# A helical minibinder on the surface of XisI

The patch of XisI covered by this minibinder ran from a set of strands, across loops rich in aspartate and aromatic residues, to a short helix bearing isoleucine, histidine and threonine. The binder, 74 residues long, laid its third helix along this surface, with its second helix alongside.

The target, XisI from Cyanobacteriota: METFTGVTNCSTALLQILKNYCNILNRHKNNSINNTVISKIIVSDDKTRYLVIREGWKDTQRIHSLIFDAEIRNNKIWLHHDGLDYGITEELLAAGIPKEQIVLAFHPPHIRQHTGYGIS

The starting binder: NREEIFEKFKERAREKFKGVLFTPDNLYEKAKEAFKELFPEVKKETGDEDFNVANRDRFWTEVLEIAIEIKEAQ

Folding the sequences together gives this model.
């Protein structure tokens, strides 16, 4: 659905999926004193950019990395980086977001035409 | 090193696609199936969650590029 309800669905669906993902990741983490790594959601002030970062310490190793980066733009979800285990696309489809509203921005533009997802 | 990981992955993808006849209709699904089989092997071999997460998109894109390359050569 591509109405304002559809736009609300994009942001709401995306956030719900990311919250569930972070909850699972943070529940399954090693809870030892030597591992403080946690996954966090960061949302831009205008609510158009959604990041997940993984940060903390694993023994003496600093962990600070981007897991996920999506942008809501023109009533579409632009996936700039999708490091989720199985990817987010199937969960977005299951939440009712149509393929044409999902742009796999992490693929070069000429690759996107082969995916069945939005091109731009 | 990291370059070896990507080169080994691409070699495995090409091996998985040996004898596959790609069409516009089946390319994405066949590439996706291959990626779902191959990427867990990379994750096991690297044992590096941060590397795997940071590069999932690249591994996925490379499988698609190889599939497209093979299709265009057919």
């Amino acid at each position: 659905m591509e109405t304002f309800t559809g736009v609300t669905n994009c942001s709401t669906a995306l956030l719900q999926i990311l919250k569930n993902y972070c909850n699972i990741l943070n529940r399954h983490k090693n809870n030892s004193i030597n591992n403080t790594v946690i996954s966090k959601i960061i949302v831009s002030d205008d609510k158009t950019r959604y990041l997940v970062i993984r940060e903390g310490w694993k023994d003496t190793q600093r962990i600070h990395s981007l897991i996920f980066d999506a942008e809501i733009r023109n009533n579409k979800i632009w996936l700039h980086h999708d490091g989720l285990d199985y990817g987010i696309t199937e969960e977005l489809l299951a939440a009712g977001i149509p393929k044409e509203q999902i742009v796999l921005a992490f693929h070069p533009p000429h690759i996107r035409q082969h995916t069945g997802y939005g091109i731009s | 090193n990291r370059e070896e990981i990507f080169e080994k992955f691409k070699e495995r993808a090409r091996e998985k696609f040996k004898g596959v006849l790609f069409t516009p209709d089946n390319l994405y699904e066949k590439a996706k199936e291959a990626f779902k089989e191959l990427f867990p092997e990379v994750k096991k071999e690297t044992g590096d969650e941060d590397f795997n997460v940071a590069n999932r998109d690249r591994f996925w894109t490379e499988v698609l590029e190889i599939a497209i390359e093979i299709k265009e050569a057919q």

All structures and binding outcomes here were computational estimates, and none was measured. Each round changed the parent, meaning the best design up to that point.

## The middle of helix 3

Round 1 made the change R56L. The binder's arginine had formed a salt bridge with the target's D82, lain against G83 and hydrogen-bonded to the backbone of D82, L84, D85 and Y86. Predicted binding was weaker. Leucine kept only the G83 contact. Arginine can offer hydrogen bonds to several backbone carbonyls while pairing with an acid, and a hydrocarbon side chain probably left those groups unsatisfied.

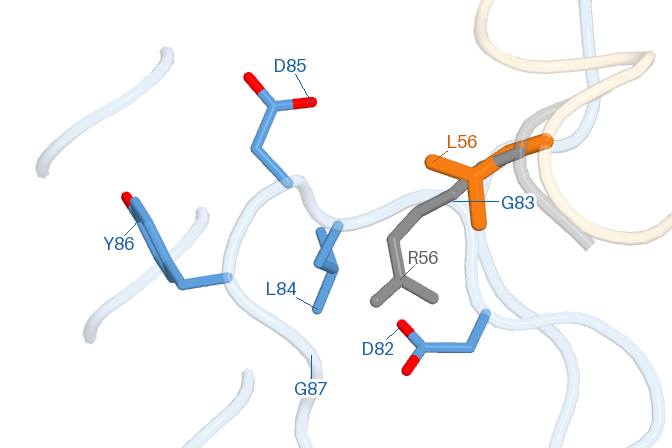
R56L beside target residues D82 to G87, with the old side chain in gray, the new one in orange and the target in blue. Here and below, any dashes link polar atoms that lie close in one sampled model; the text goes by what most predictions agree on, which may be fewer bonds.

Round 2 combined D57P and W60L. The binder's D57 had touched the target's H81, D82 and F106, hydrogen-bonding to H81 and the D82 backbone, while W60 rested on F106 and H107. The pair was predicted to be beneficial and became the parent. Proline gave up the hydrogen bonds but kept the same neighbors, as did leucine. Removing an acid near the target's D82 may have helped, though neither change was tested alone.

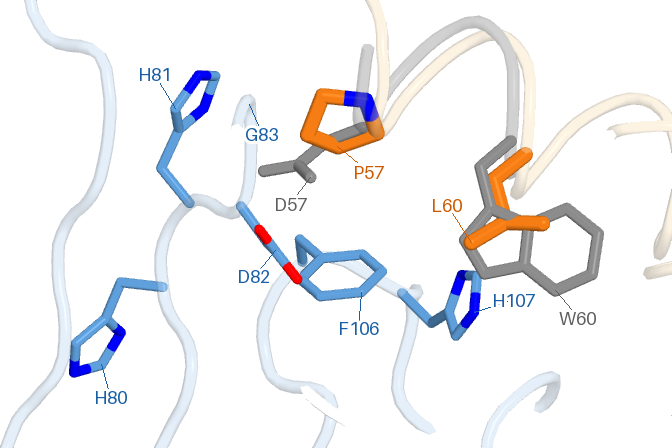
D57P and W60L with target residues H80 to G83, F106 and H107.

In round 3, L60I altered the leucine lying against the target's F106 and H107. The change was predicted to be neutral, and leucine stayed. Isoleucine touched H107 but no longer F106, which suggested some freedom in how this space was filled.

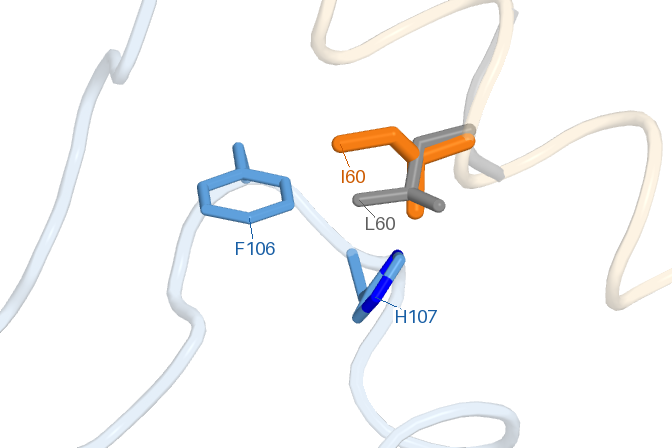
L60I next to the target's F106 and H107.

## The strands and the flank of helix 2

Round 4 tried D50T, replacing a helix 3 aspartate that made a salt bridge with the target's R54 and a hydrogen bond to S65. Predicted binding was much weaker. Threonine found no lasting partner, and the binder's neighboring E49 lost its hold on R54 too. Short and uncharged, threonine apparently could not secure this end of the helix to the strands.

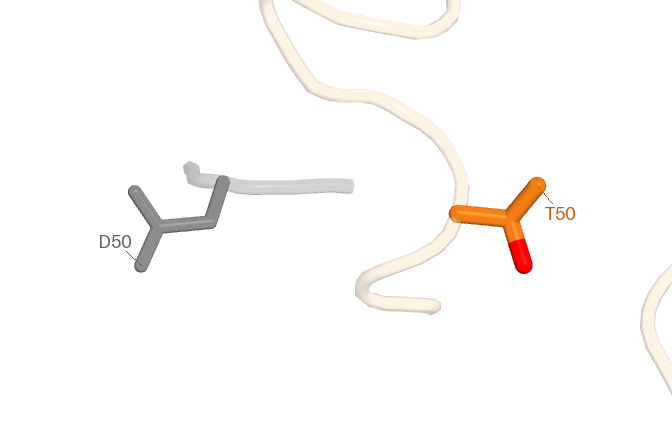
D50T, with the old binder laid onto the new pose and no target residue near enough to draw.

Round 5 paired Y28V with A54F. The binder's Y28, on helix 2, had leaned on the target's T115 and Y117, and its A54, on helix 3, had just grazed H81. By the model, this design was far less likely to bind. It could not be placed reliably on the target, so there were no contacts to interpret. A phenyl ring may have been too large for the alanine's space, but the two changes could not be separated.

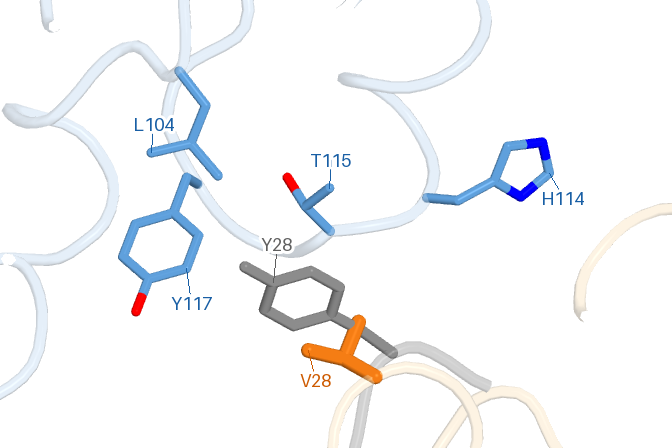
Y28V with the target's L104, H114, T115 and Y117.

## The face of I111 and its neighbors

Round 6 brought L64Y and E65A. Both binder residues had touched the target's I111, and L64 also met H107. Together the changes were predicted to weaken binding. Tyrosine kept the leucine's partners and reached T115, while alanine only brushed I111. Either the larger ring or the shortened neighbor could have been responsible.

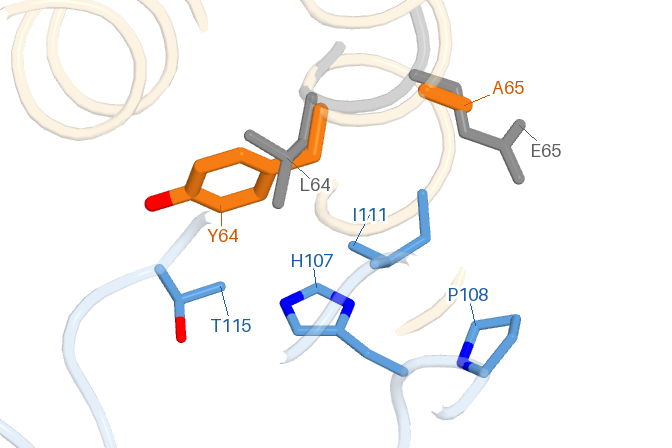
L64Y and E65A facing the target's H107, P108, I111 and T115.

Round 7 changed that same leucine alone, with L64F, between the target's H107 and I111. This was predicted to be deleterious. Phenylalanine touched I111 and T115 but left H107. Both aromatic variants had reached T115 without any predicted gain, so a flat ring probably fitted here less well than leucine's compact branches.

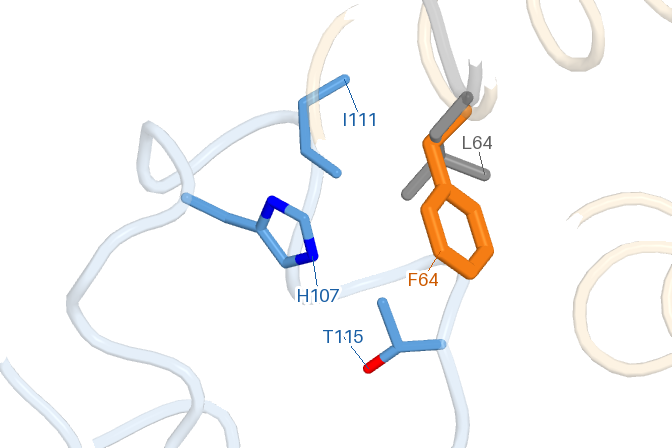
L64F with the target's H107, I111 and T115.

Round 8 joined R56I to I68T. In the parent, R56 held the target's D82 by a salt bridge, bonded to the D82 and L84 backbone and touched G83, while I68 lay against H114. Predicted binding was weaker. Threonine still met H114, but isoleucine retained only G83. The resemblance to round 1 pointed to the missing arginine, without ruling out a cost from I68T.

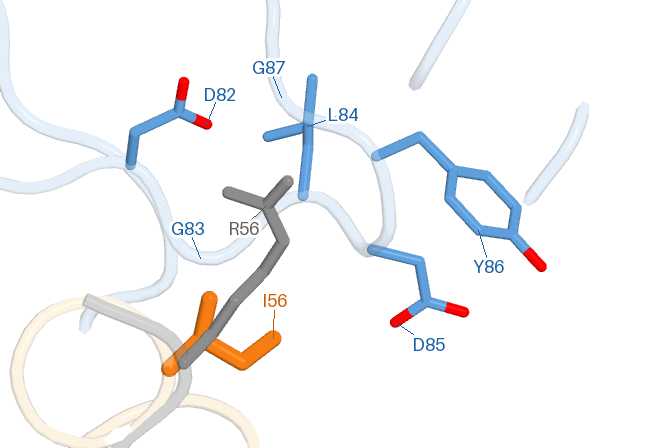
R56I beside the target's D82 to G87.

## Around H81, D82 and F106

Round 9 added a carbon with V53I. The binder's valine had nestled against the target's I67 and G83, its backbone hydrogen-bonded to H81. The change was predicted to strengthen binding and was carried forward. Isoleucine kept I67 and the hydrogen bond but dropped G83. No new partner accounted for the gain, though the longer side chain may have fitted more snugly against the nonpolar I67.

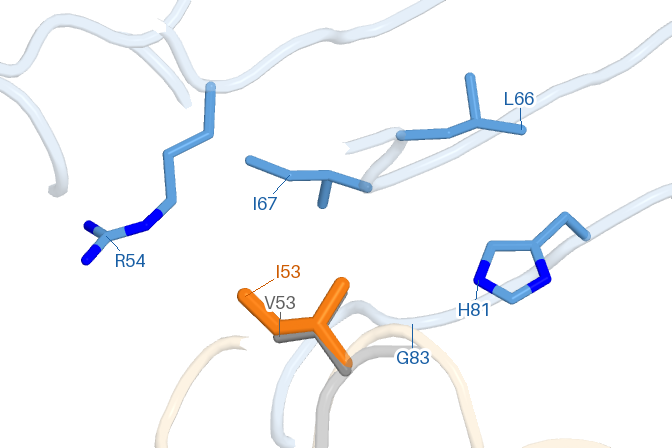
V53I among the target's R54, L66, I67, H81 and G83.

Round 10 reversed a charge with R56E, at the arginine engaging the target's D82, G83 and L84. The change was predicted to be strongly harmful. Glutamate made no persistent contact and the binder shifted, losing the salt bridges from its K43 to the target's D85 and from its E49 to R54. An acid cannot donate hydrogen bonds as arginine does, and it was probably repelled by D82 and D85.

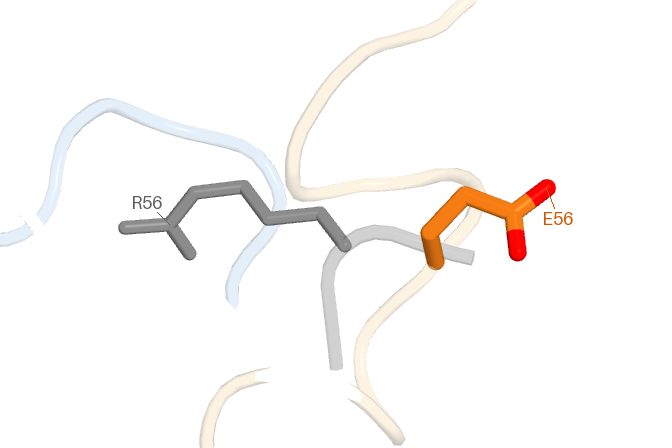
R56E, with the old binder laid onto the new pose and no target residue close enough to show.

In round 11, L60S shrank the side chain covering the target's F106 and H107. The model made this design less likely to bind. Serine scarcely reached H107, and the binder's R56 lost its salt bridge to D82. Bulk at position 60 seemed to matter, perhaps both for covering the target and for supporting the arginine one turn away.

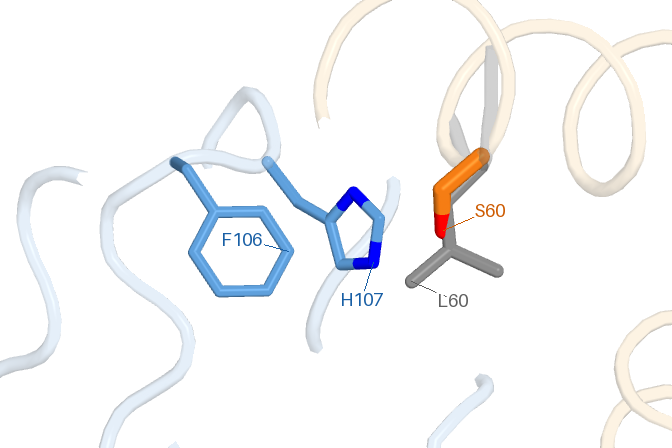
L60S near the target's F106 and H107.

Round 12 tried L60R at the same spot over the target's F106 and H107. It was predicted to be harmless, with no clear gain, so leucine remained. Arginine touched F106 and formed its own salt bridge with D82, but left H107. Its long stem may have supplied the bulk that serine lacked.

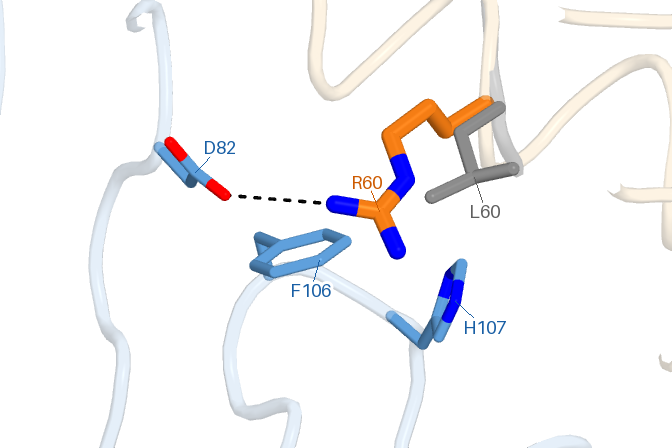
L60R with the target's D82, F106 and H107.

## H114 and the aspartate loop

Round 13 made L27F on helix 2, where the binder's leucine had only skimmed the target's H114. Predicted binding became much weaker. Phenylalanine made fuller contact with H114, so the contacts did not explain the loss. One possibility was that the ring disturbed the packing of the binder's own helices.

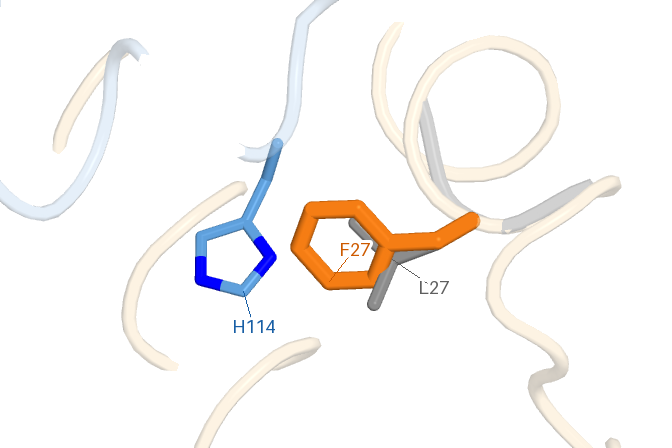
L27F next to the target's H114.

Round 14 tested I68L, another binder position resting on the target's H114. Predicted binding was essentially unchanged, and isoleucine was retained. Leucine held the same contact, and the binder's E65 gained a hydrogen bond to the target's H110. The two isomers appeared to cover the histidine about equally well.

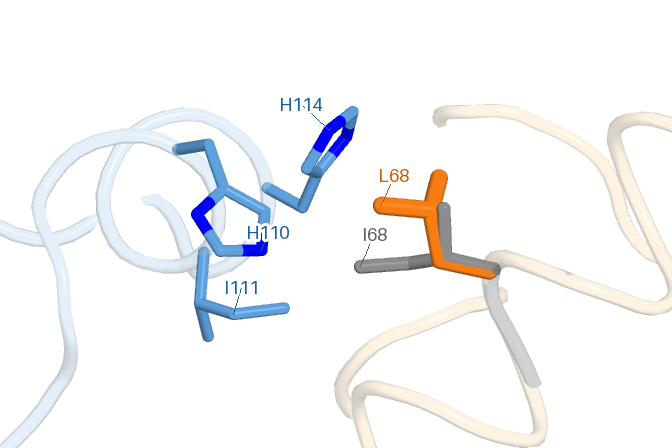
I68L with the target's H110, I111 and H114.

Round 15 combined K43F and I68S. The binder's K43, on helix 2, had been paired with the target's D85, and I68 had touched H114. The combination was predicted to be deleterious. Phenylalanine had no stable partner, while serine stayed against H114 and hydrogen-bonded to it. The lost salt bridge was a plausible cause, although the smaller residue at 68 may have shared the blame.

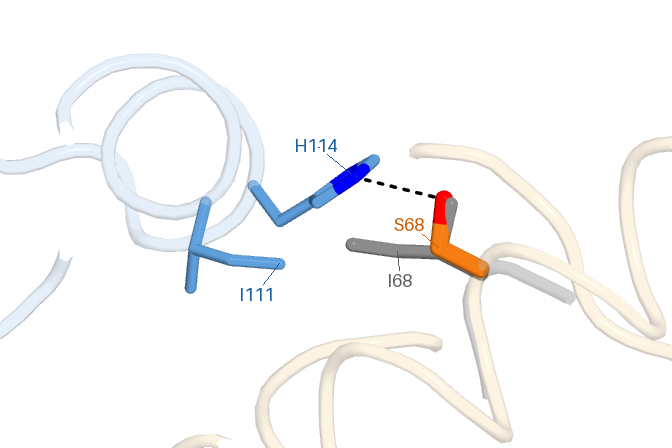
I68S beside the target's I111 and H114.

Round 16 introduced R56H and P57T. The arginine had gripped the target's D82 to L84 stretch, and the proline sat against H81 and F106. The pair was predicted to weaken binding greatly. Histidine kept G83 and the bond to the D82 backbone, but lost the salt bridge and the L84 bond. Threonine touched D82 and F106 but not H81. Histidine, shorter and usually uncharged, was probably a poor substitute for arginine, though P57T may have added to the loss.

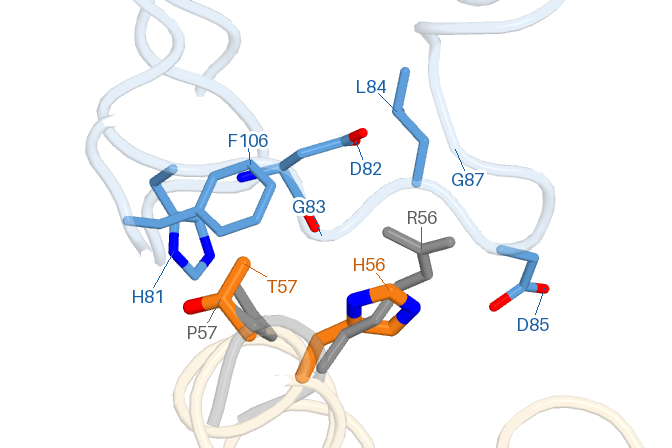
R56H and P57T with the target's H81 to D85, G87 and F106.

## Helix 2 and the R54 edge

Round 17 made Y28P and K32E. The binder's tyrosine had lain on the target's T115 and Y117, and K32, originally in a salt bridge with E90, by now hardly reached it. These changes were predicted to be helpful and formed the new parent. Proline kept only T115, and glutamate put a like charge near E90, so the contacts offered no explanation and neither change could be credited alone. The result did show that the tyrosine was replaceable in this setting.

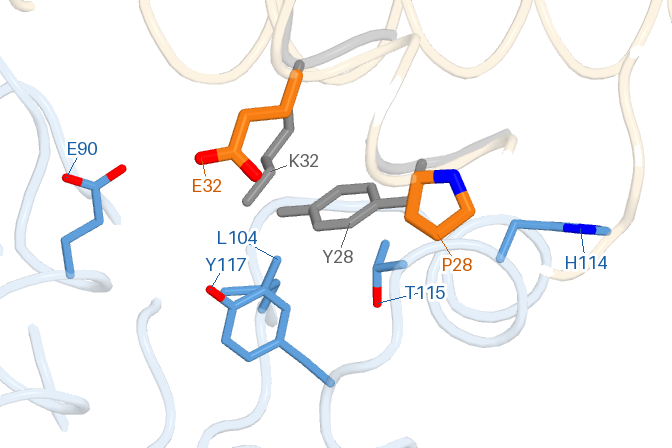
Y28P and K32E with the target's E90, L104, H114, T115 and Y117.

Round 18 paired E49D with R56T. The binder's E49 had lain along the target's R54 in a salt bridge, and R56 still engaged D82, G83 and L84. Predicted binding was weaker. The shorter aspartate preserved the salt bridge but not the packing, and threonine touched only G83. Losing arginine's polar bonds was again the likely cost, with the share from E49D unknown.

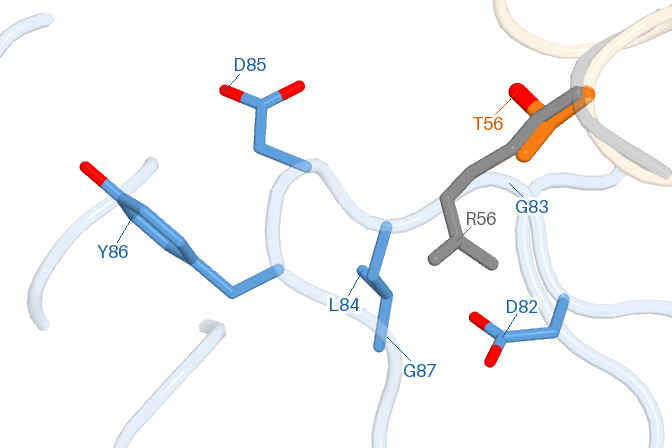
R56T beside the target's D82 to G87.

Round 19 made the change E37K, at a helix 2 residue with no regular contact with the target. It was predicted to be neutral and was not kept. Lysine found no partner either, so the charge here probably mattered little to the interface.

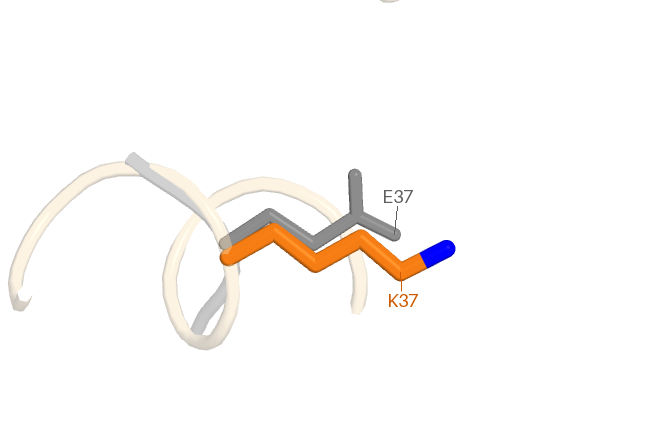
E37K, with no target residue near enough to be drawn.

## The complex as a whole

The best design came from round 17 and carried Y28P, K32E, V53I, D57P and W60L. Its predicted binding was much stronger than that of the starting binder, and its interface was modelled with confidence.

Its sequence: NREEIFEKFKERAREKFKGVLFTPDNLPEKAEEAFKELFPEVKKETGDEDFNIANRPRFLTEVLEIAIEIKEAQ

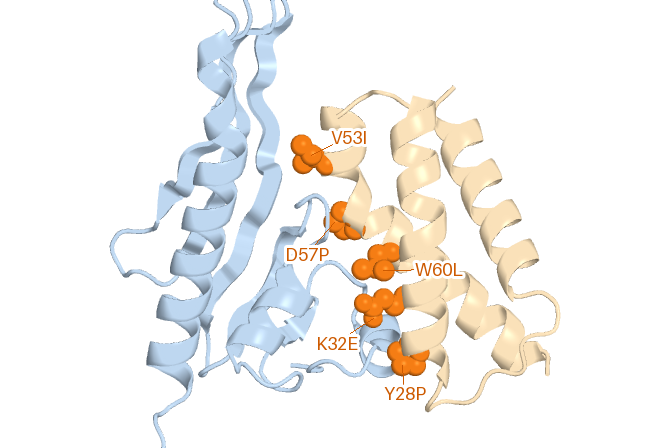
The whole final complex, with the target in pale blue, the binder in pale orange and side chains that differ from the start as orange spheres.

## What XisI asks of a binder

The predictions favored firm polar anchors on helix 3. Position 56 needed arginine, facing the target's D82 and the loop backbone beyond it: every design that replaced it had weaker predicted binding, and an acid was especially costly. Position 50 favored aspartate against the target's R54 and S65. The binder's E49, K43 and K36 added salt bridges to the target's R54, D85 and E90, and its T61 hydrogen-bonded to H107, though none of these was changed on its own.

Alongside those anchors, the predictions favored moderately sized nonpolar side chains: isoleucine at 53 against the target's I67, leucine at 64 between H107 and I111, and isoleucine or leucine at 68 on H114. Position 60, over F106 and H107, accepted leucine, isoleucine or arginine, but serine seemed too small. Proline at 57 was favored in combination with L60, and proline at 28 in combination with E32.

The changes to avoid, by the model, were stripping the charge from 50 or 56, shrinking 60 to serine, and putting aromatic rings at 27 or 64, or possibly at 54. Extra contact was no guarantee of stronger predicted binding, and keeping the anchors while adjusting the fit around them served this surface best.